# A nanobody against a DUF2255 family protein

The target is a DUF2255 family protein from Actinomycetes, possibly a single domain of it.

Target sequence: MEIATTAWTKDELDAFERVSEIRVAGARRDGSLRSWRIVWHAVVDGQLLVRSVNGPEAQWYVGVLRQLRGGVAWDGEERDVAFVLDDSLDDELDAAYVARYGNGAPTRRLNAEPARGTTLRVDAR

Starting nanobody, numbered sequentially along the chain: QVQLVESGGGLVQAEGSLRLSCLVSGDAFIGYQMGWYRQAPGKQREFVARIYLLGIIKYADSVRGRFTISKDNSKKTLYLQMGSLQPEDTAVYYCRLRSYGEYWGQGTQVTVSS

Backbone model:
């Protein structure tokens, strides 16, 4: 079932550029949120993108996949979101992670399999 | 070492059906993401169908409703059941596996005649 979404505002995108980390949580079937997880993110072409550094079997990532819905939190703000499995910007995301976080071990892990295969676009609701 | 070997391609008339298979050798797992891509002469390789962890499936718009992706873990095989084939489906079809690496098969030709 398709969930209605909206574009991120300029202020929200600016905030995502400023903050070093965001929190994400998948929803349960009843709509309650699972536990928040700090993740590294980037904005590419107005899209908020994340990966699971510990790969596709990380509990938070599996939790997101169950409903492809949840929340994102940053700077005391919180918003309902839809998660979309989307690899169309993976090359750009690789570069954006390096630009944001440097090319140390965590970034190299994000940009390598299996983490690279976990890309989610996060759409505002 | 992981190898992917596609089979099942061939020549088929329009509105016909084919079933492609992709046998995965080397690893015990089918992987976290497996899929089919295709490339027609002179065109870029394009996404056809993908199966993710938890059995989440995505299709390209051009094939939704006509193609079905599935896998059989015991046979280490990914399938693409292609129905209602049209000449525009003519391409080399490639199997892709993403796990602790990214792997592609060598491709199998599908040709749909009118």
């Amino acid at each position: 079932m398709e969930i209605a979404t909206t574009a991120w505002t300029k202020d929200e995108l600016d905030a995502f550029e400023r903050v070093s980390e965001i929190r994400v949580a998948g929803a349960r079937r009843d709509g309650s949120l699972r536990s928040w997880r700090i993740v590294w993110h980037a904005v590419v072409d107005g899209q908020l993108l994340v990966r699971s550094v510990n790969g596709p079997e990380a509990q938070w990532y599996v939790g997101v996949l169950r409903q492809l819905r949840g929340g994102v939190a940053w700077d005391g703000e919180e918003r309902d979101v839809a998660f979309v499995l989307d690899d169309s910007l993976d090359d750009e995301l690789d570069a954006a992670y390096v630009a944001r976080y440097g090319n140390g071990a965590p970034t190299r892990r994000l940009n390598a399999e299996p983490a690279r295969g976990t890309t989610l676009r996060v759409d505002a609701r | 070492q992981v190898q992917l070997v596609e089979s099942g391609g061939g020549l088929v008339q329009a509105e016909g059906s084919l079933r492609l298979s992709c046998l995965v050798s080397g690893d015990a797992f089918i992987g976290y993401q497996m899929g089919w891509y295709r490339q027609a002469p002179g065109k870029q390789r394009e996404f056809v169908a993908r199966i993710y962890l938890l059995g989440i499936i995505k299709y390209a718009d051009s094939v939704r409703g006509r193609f079905t992706i599935s896998k059989d873990n015991s046979k280490k095989t990914l399938y693409l059941q292609m129905g209602s084939l049209q000449p525009e489906d003519t391409a080399v079809y490639y199997c892709r596996l993403r796990s602790y690496g990214e792997y592609w098969g060598q491709g199998t030709q599908v040709t749909v005649s009118s």

Every structure and every change in binding here is a computer prediction, not a measurement.

## CDR2 and CDR1 at the target surface

Let's begin with L54V. The nanobody's Leu54, in CDR2, rests against Val62, Leu65 and Arg66 on a target helix. Predicted affinity falls sharply, and the starting sequence remains our working design. With valine here, the model cannot place the nanobody reliably. Valine is also hydrophobic, but it is shorter and branches next to the backbone, so it probably lacks the reach to cover this helical patch.

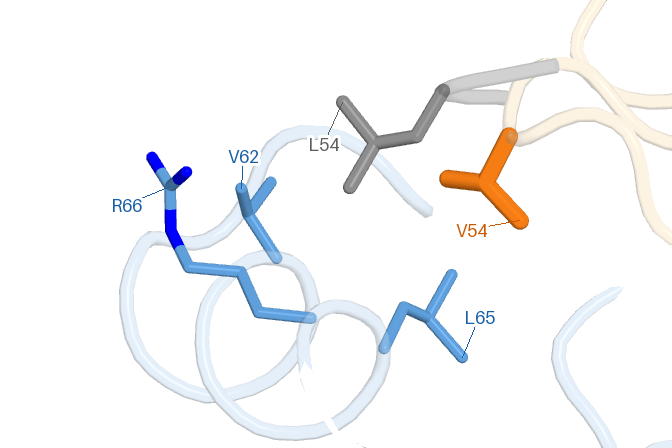
L54V beside the target's Val62, Leu65 and Arg66, with the old side chain in gray, the new one in orange and target residues in blue. Dashes in these pictures mark polar contacts in a single prediction; the description keeps to bonds found in a majority of the models.

Next is R50F, also in CDR2, where the arginine forms a salt bridge with Asp87 on a target loop. The substitution is predicted to diminish binding, so we keep arginine. Phenylalanine finds no lasting contact with the target. The nanobody's framework Tyr37 picks up a hydrogen bond to Asp87, but that apparently cannot make up for the lost charge pair.

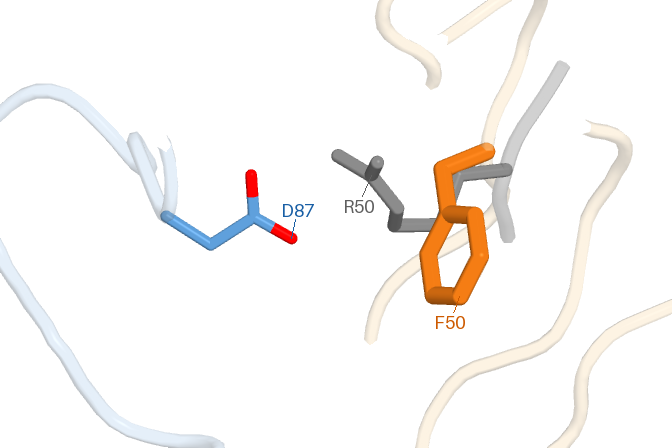
R50F and the target's Asp87.

Now take two substitutions together, Y32W and E102D. Tyr32 in CDR1 lies against the target's Pro56 and Glu57, while Glu102 in CDR3 only grazes the target's Glu113. The calculation strongly favors this variant, and it becomes the working design.

Trp32 keeps the tyrosine's partners, extends to the target's Pro114 and forms a hydrogen bond to Glu57. Asp102 settles against Glu113, although both are negatively charged. The tryptophan is an appealing explanation, since a broad ring suits proline surfaces and its NH can donate to a carboxylate. But the two substitutions arrive together, so we cannot assign the credit to either.

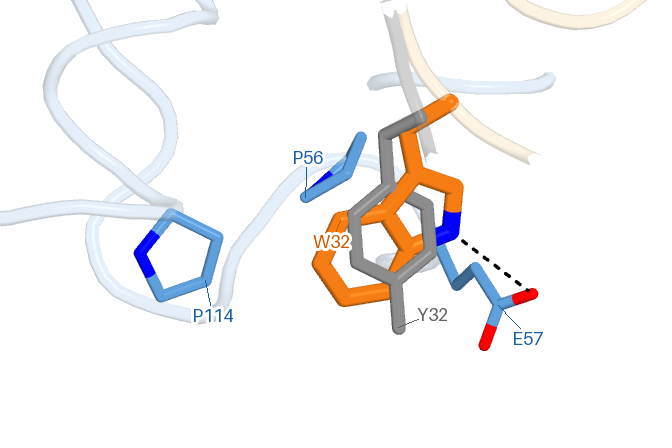
Y32W with the target's Pro56, Glu57 and Pro114.

Back in CDR2, consider I56V. The nanobody's Ile56 spans Leu65 on the target helix and Leu85 on a target strand. The predicted effect is strongly negative, and isoleucine stays. Valine retains Leu85 but lets go of Leu65. Elsewhere, the nanobody's Trp32 loses its hydrogen bond to Glu57, Leu54 leaves Arg66, and Arg98 loses its salt bridge to Asp87. Removing a single methyl group seems to loosen the fit well beyond this position.

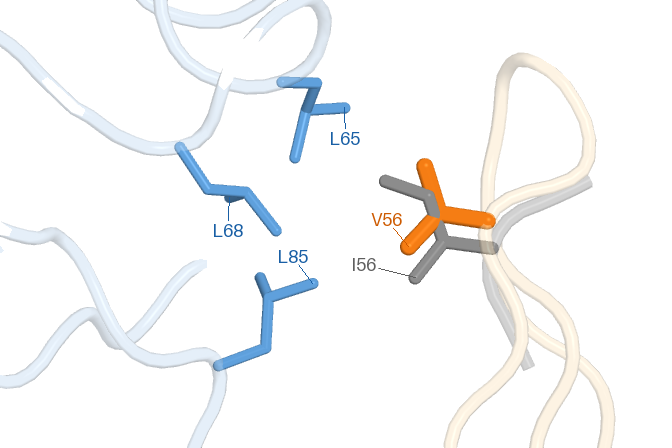
I56V among the target's Leu65, Leu68 and Leu85.

## The edge of CDR3

The next variant combines Y100Q and G101M. In the working design, both Tyr100 and Gly101 merely brush the target's Glu113. The pair is predicted to diminish binding greatly, and we carry neither forward.

Gln100 skims Glu113 and Pro114, and Met101 remains marginal at Glu113. The larger changes are in other loops: Trp32 loses both its hydrogen bond to the target's Glu57 and its contact with Pro114, and the nanobody's Leu53 comes away from Pro56. Perhaps the tyrosine ring or the flexible glycine helps shape CDR3 so that its neighbors can sit properly. This variant cannot tell us which.

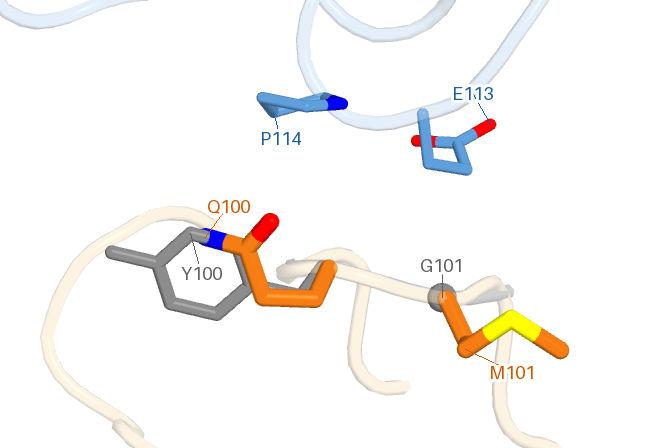
Y100Q and G101M near the target's Glu113 and Pro114.

## Side chains facing the target backbone

Q33N shortens a CDR1 side chain by one carbon. The existing Gln33 forms a hydrogen bond to the backbone of the target's Gly117. Predicted affinity drops steeply, so glutamine stays. Asparagine still makes that bond, and the nanobody's Arg98 and Tyr100 even gain contact with Glu113 and Pro114, respectively. However, Trp32 loses its bond to Glu57. One possibility is that the shorter amide reaches Gly117 only by nudging CDR1 out of its preferred position.

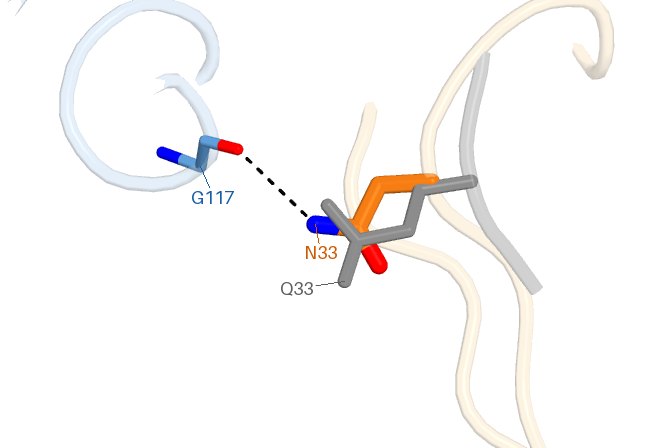
Q33N beside the target's Gly117.

With K58E we reverse a charge in CDR2, where Lys58 donates a hydrogen bond to the backbone of the target's Leu85. This is heavily disfavored by the calculation, and the working design stands. No dependable binding arrangement emerges. Glutamate cannot donate that bond, and it would bring negative charge toward the target's Asp86 and Asp87, so repulsion is a plausible cause.

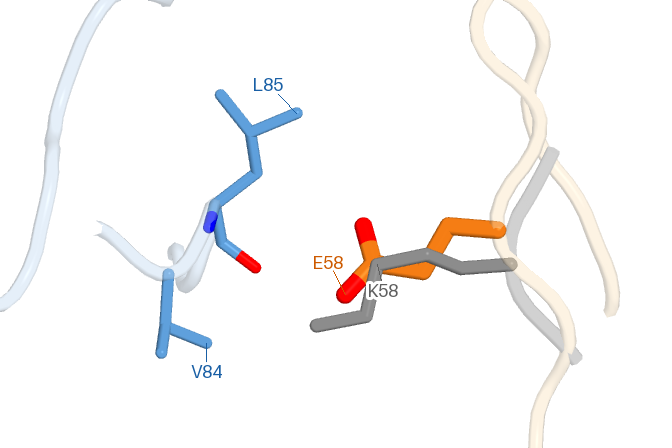
K58E with the target's Val84 and Leu85.

We return to the nanobody's Gln33 and its backbone bond to Gly117, this time with Q33L. The predicted effect is large and negative, so we again keep glutamine. Leucine has no polar group and makes only glancing contact with Gly117. Other links go too: the nanobody's Trp32 no longer bonds to Glu57, Leu53 leaves Pro56, and Arg96 loses its salt bridge to Asp87. Taken with asparagine, this suggests that the position needs both a polar tip and sufficient length.

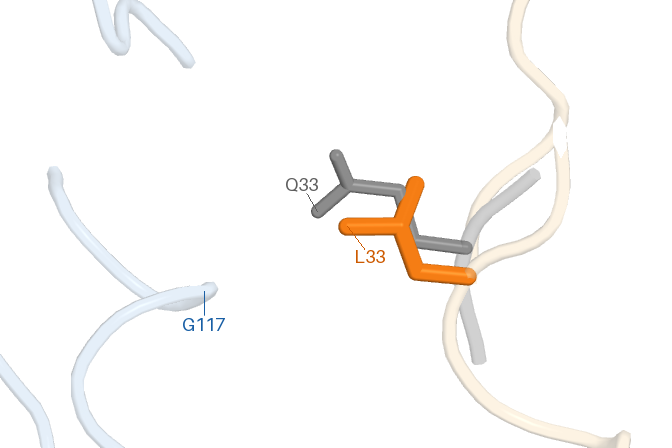
Q33L and the target's Gly117.

## CDR3 and the acidic patch

Now look at R98N. Arg98 in CDR3 forms salt bridges with the target's Asp87, Asp90 and Glu113, while also lying near the target's positively charged Arg116. Predicted affinity falls a long way, and we retain arginine. The model finds no convincing placement for this variant. A short, neutral amide presumably can neither span those carboxylates nor offset their charge.

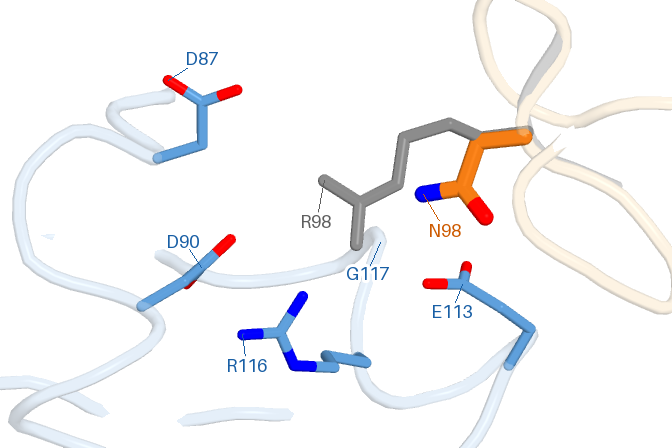
R98N, laid onto the working design's pose, with the target's Asp87, Asp90, Glu113, Arg116 and Gly117.

R98H puts an imidazole ring in place of that same salt-bridging arginine. It is predicted to diminish binding substantially and is set aside. Here we do get a defined complex, in which histidine forms a hydrogen bond to the target's Glu113 and rests against it and Gly117. The salt bridges are gone, though. Histidine is shorter and mostly uncharged at neutral pH, which likely leaves the aspartates poorly served.

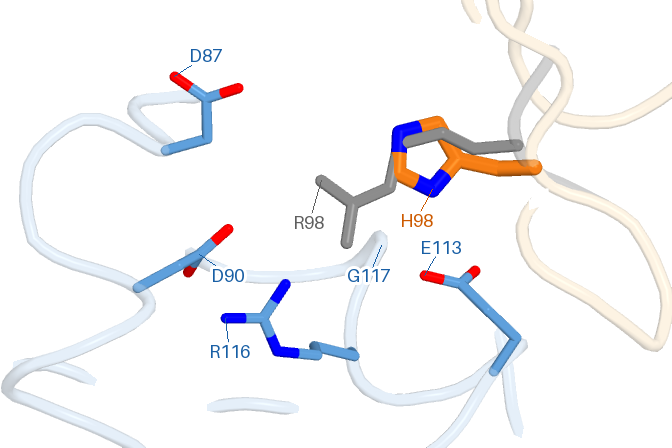
R98H among the target's Asp87, Asp90, Glu113, Arg116 and Gly117.

What about R98D? It makes the position negative, where Arg98 sits among the target's acidic residues and close to Arg116. The calculation strongly disfavors it, leaving the working design unchanged. The nanobody's placement becomes uncertain. Any attraction to Arg116 is probably outweighed by the loss of the salt bridges and by repulsion from the surrounding carboxylates.

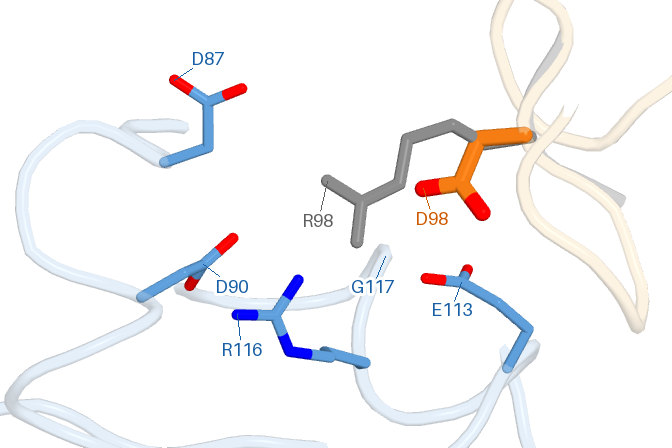
R98D, overlaid on the working design's pose, with the target's Asp87, Asp90, Glu113, Arg116 and Gly117.

R98E offers the same charge on a longer side chain, again replacing the arginine that links Asp87, Asp90 and Glu113. Predicted affinity plunges, and Arg98 stays. Once more there is no trustworthy complex to inspect. Extra length does not rescue an acid, which fits the idea that this patch prefers a long, positively charged partner.

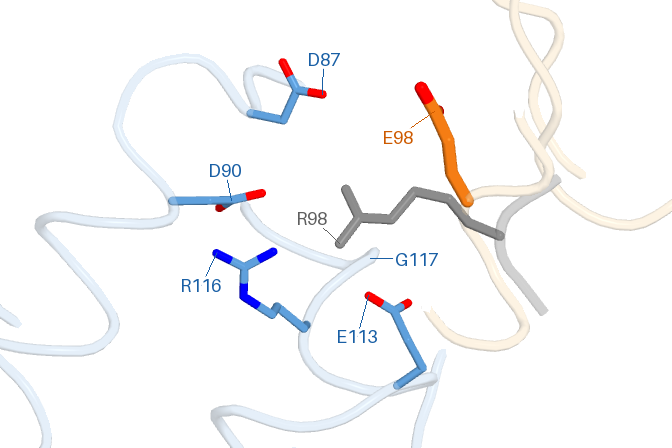
R98E, superimposed on the working design's pose, with the target's Asp87, Asp90, Glu113, Arg116 and Gly117.

## Ring positions and their neighbors

Our next variant is W32N. The nanobody's Trp32 covers the target's Pro56, Glu57 and Pro114, with a hydrogen bond to Glu57. The predicted effect is strongly negative, so tryptophan remains. Asparagine holds on to Pro56 alone, the nanobody shifts on the target, and its Arg96 loses the salt bridge to Asp87. A broad ring here appears to help set the orientation of the whole binder.

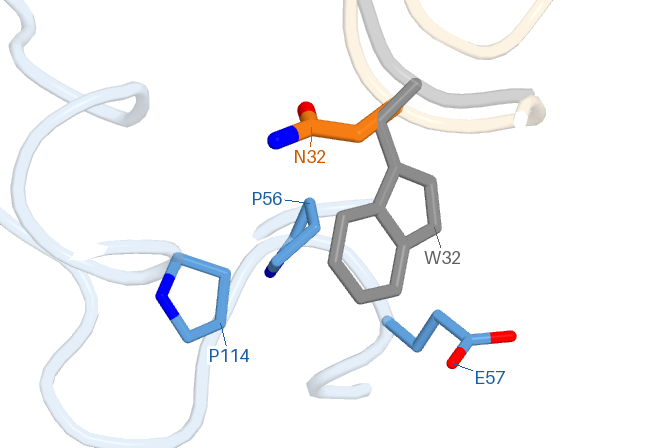
W32N with the target's Pro56, Glu57 and Pro114.

Y52H exchanges one ring for another in CDR2, where Tyr52 leans on the target's Leu85. This substitution is predicted to boost binding, and we adopt it into the working design.

Histidine keeps the Leu85 contact. Around it, the nanobody's Arg50 gains a hydrogen bond to the Leu85 backbone, and Arg98 settles against Gly117 while giving up its salt bridge to Asp87. The smaller ring may leave Arg50 room to approach the target strand. If so, the benefit comes through a neighbor.

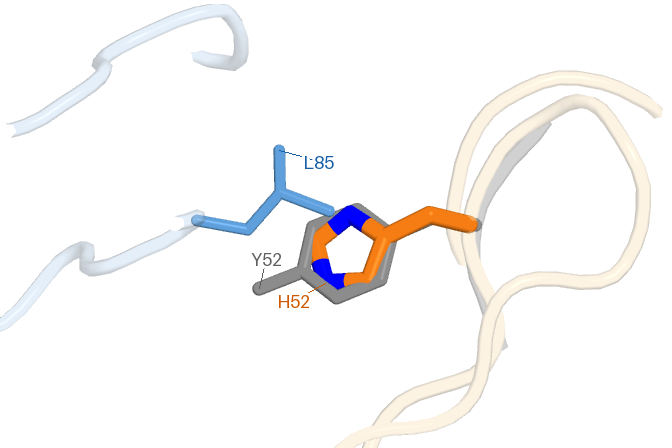
Y52H beside the target's Leu85.

With His52 in place, we revisit Q33N, where glutamine still bonds to the backbone of the target's Gly117. Predicted affinity falls, though less severely than before, and we keep Gln33. Asparagine preserves the backbone bond, and the nanobody's Arg98 recovers its salt bridge to Asp87. These contacts do not explain the decline, although glutamine is now preferred in both backgrounds.

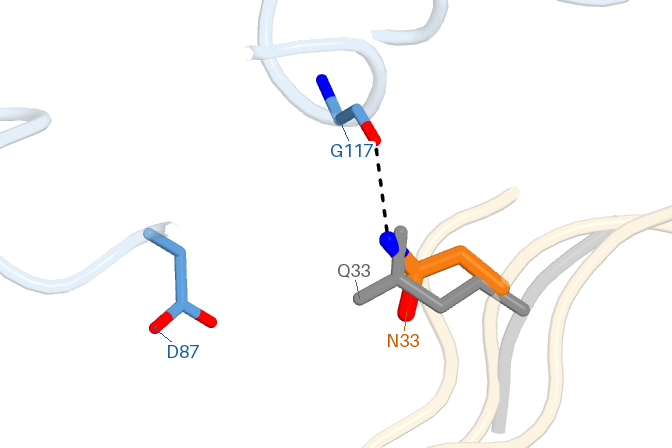
Q33N with the target's Asp87 and Gly117.

## Around the target's leucines and Glu113

Next we pair I56L with D102F. In the working design, the nanobody's Ile56 contacts the target's Leu65, and Asp102 sits against the like-charged Glu113. The combination is strongly disfavored by the calculation, and both substitutions are dropped. The model cannot settle on a binding geometry. Leucine's different branching might fit poorly at Leu65, or phenylalanine might be too bulky beside Glu113, but we cannot separate those possibilities.

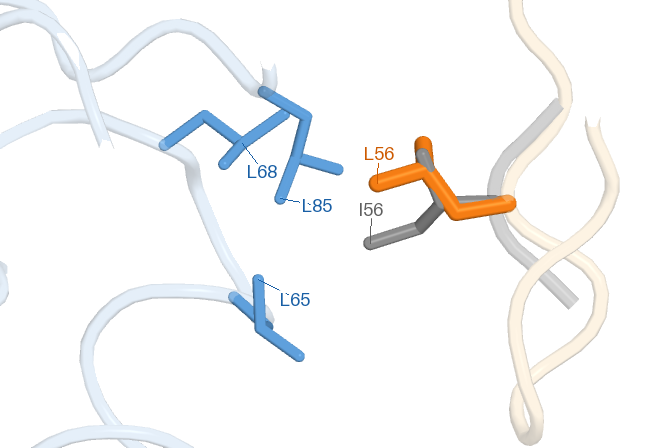
I56L, laid onto the working design's pose, with the target's Leu65, Leu68 and Leu85.

Then comes K58M. By this point, the nanobody's Lys58 has only faint contact with the target's Val84 and Leu85. Predicted affinity rises, and methionine joins the working design. Met58 nestles against Leu85, probably because a flexible, nonpolar chain suits that surface better than a charged one with no firm partner. Set beside K58E, this suggests that a positive charge is dispensable here, while a negative one is unwelcome.

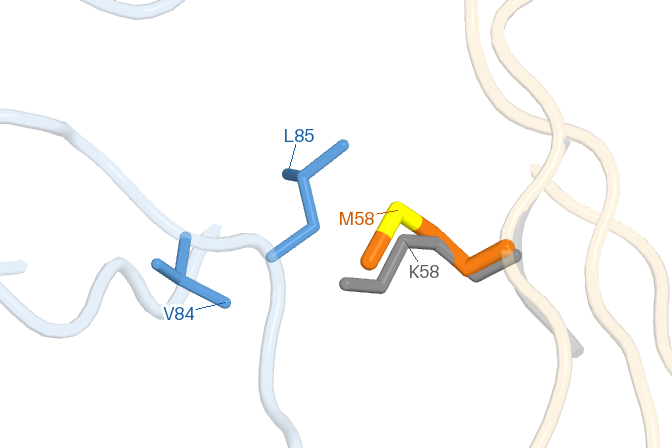
K58M with the target's Val84 and Leu85.

Now consider R98L with G101T. The nanobody's Arg98 forms salt bridges to the target's Asp90 and Glu113, contacts Gly117 and lies near Arg116, while Gly101 just skirts Glu113. Together, the substitutions are predicted to diminish binding severely, and the working design stays as it is. No reliable complex is found. Losing arginine's charge would fit the other results at position 98, but threonine could also restrict the loop, and its effect is not isolated.

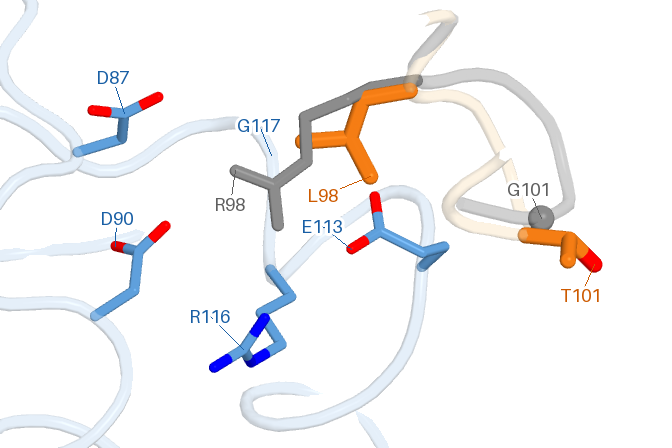
R98L and G101T, overlaid on the working design's pose, with the target's Asp87, Asp90, Glu113, Arg116 and Gly117.

## The interface as a whole

The best design of the run carries Y32W, Y52H, K58M and E102D. The calculation favors it by a wide margin over the starting nanobody and models its interface with confidence.

Final sequence: QVQLVESGGGLVQAEGSLRLSCLVSGDAFIGWQMGWYRQAPGKQREFVARIHLLGIIMYADSVRGRFTISKDNSKKTLYLQMGSLQPEDTAVYYCRLRSYGDYWGQGTQVTVSS

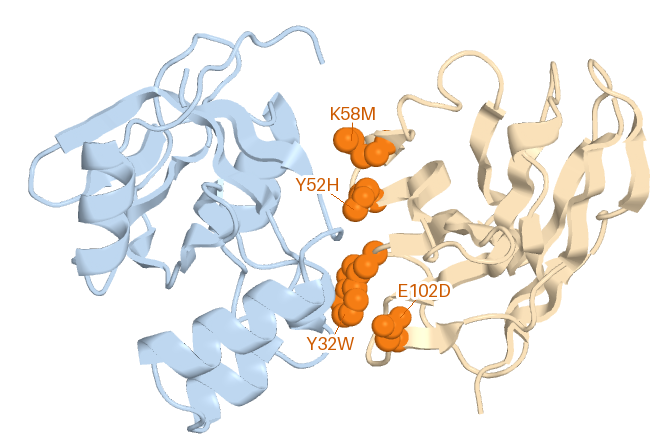
The whole final complex, with the target in pale blue, the nanobody in pale orange and the side chains that differ from the start as orange spheres.

So what does this target want from a binder? At its acidic patch, the predictions favor arginines: Arg50 and Arg96 pair with the target's Asp87, supported by Tyr37, and Arg98 pairs with Asp90 and Glu113. Every variant that replaces Arg50 or Arg98 has lower predicted affinity.

Over the target's Leu65 and Arg66, the predictions favor full-sized hydrophobic side chains from the nanobody's Leu53, Leu54 and Ile56. At Leu85, they favor a compact ring at position 52 and a flexible, nonpolar chain at 58. In CDR1, they favor tryptophan at 32 across the target's Pro56, Glu57 and Pro114, and glutamine at 33 reaching the Gly117 backbone.

The calculations argue against shortening positions 54 or 56 to valine, putting an acid at 58 or 98, losing the ring at 32, or making 33 shorter or nonpolar. They also suggest caution at the nanobody's Tyr100 and Gly101. Although these residues have little contact with the target, both variants that alter this stretch are predicted to bind much more weakly.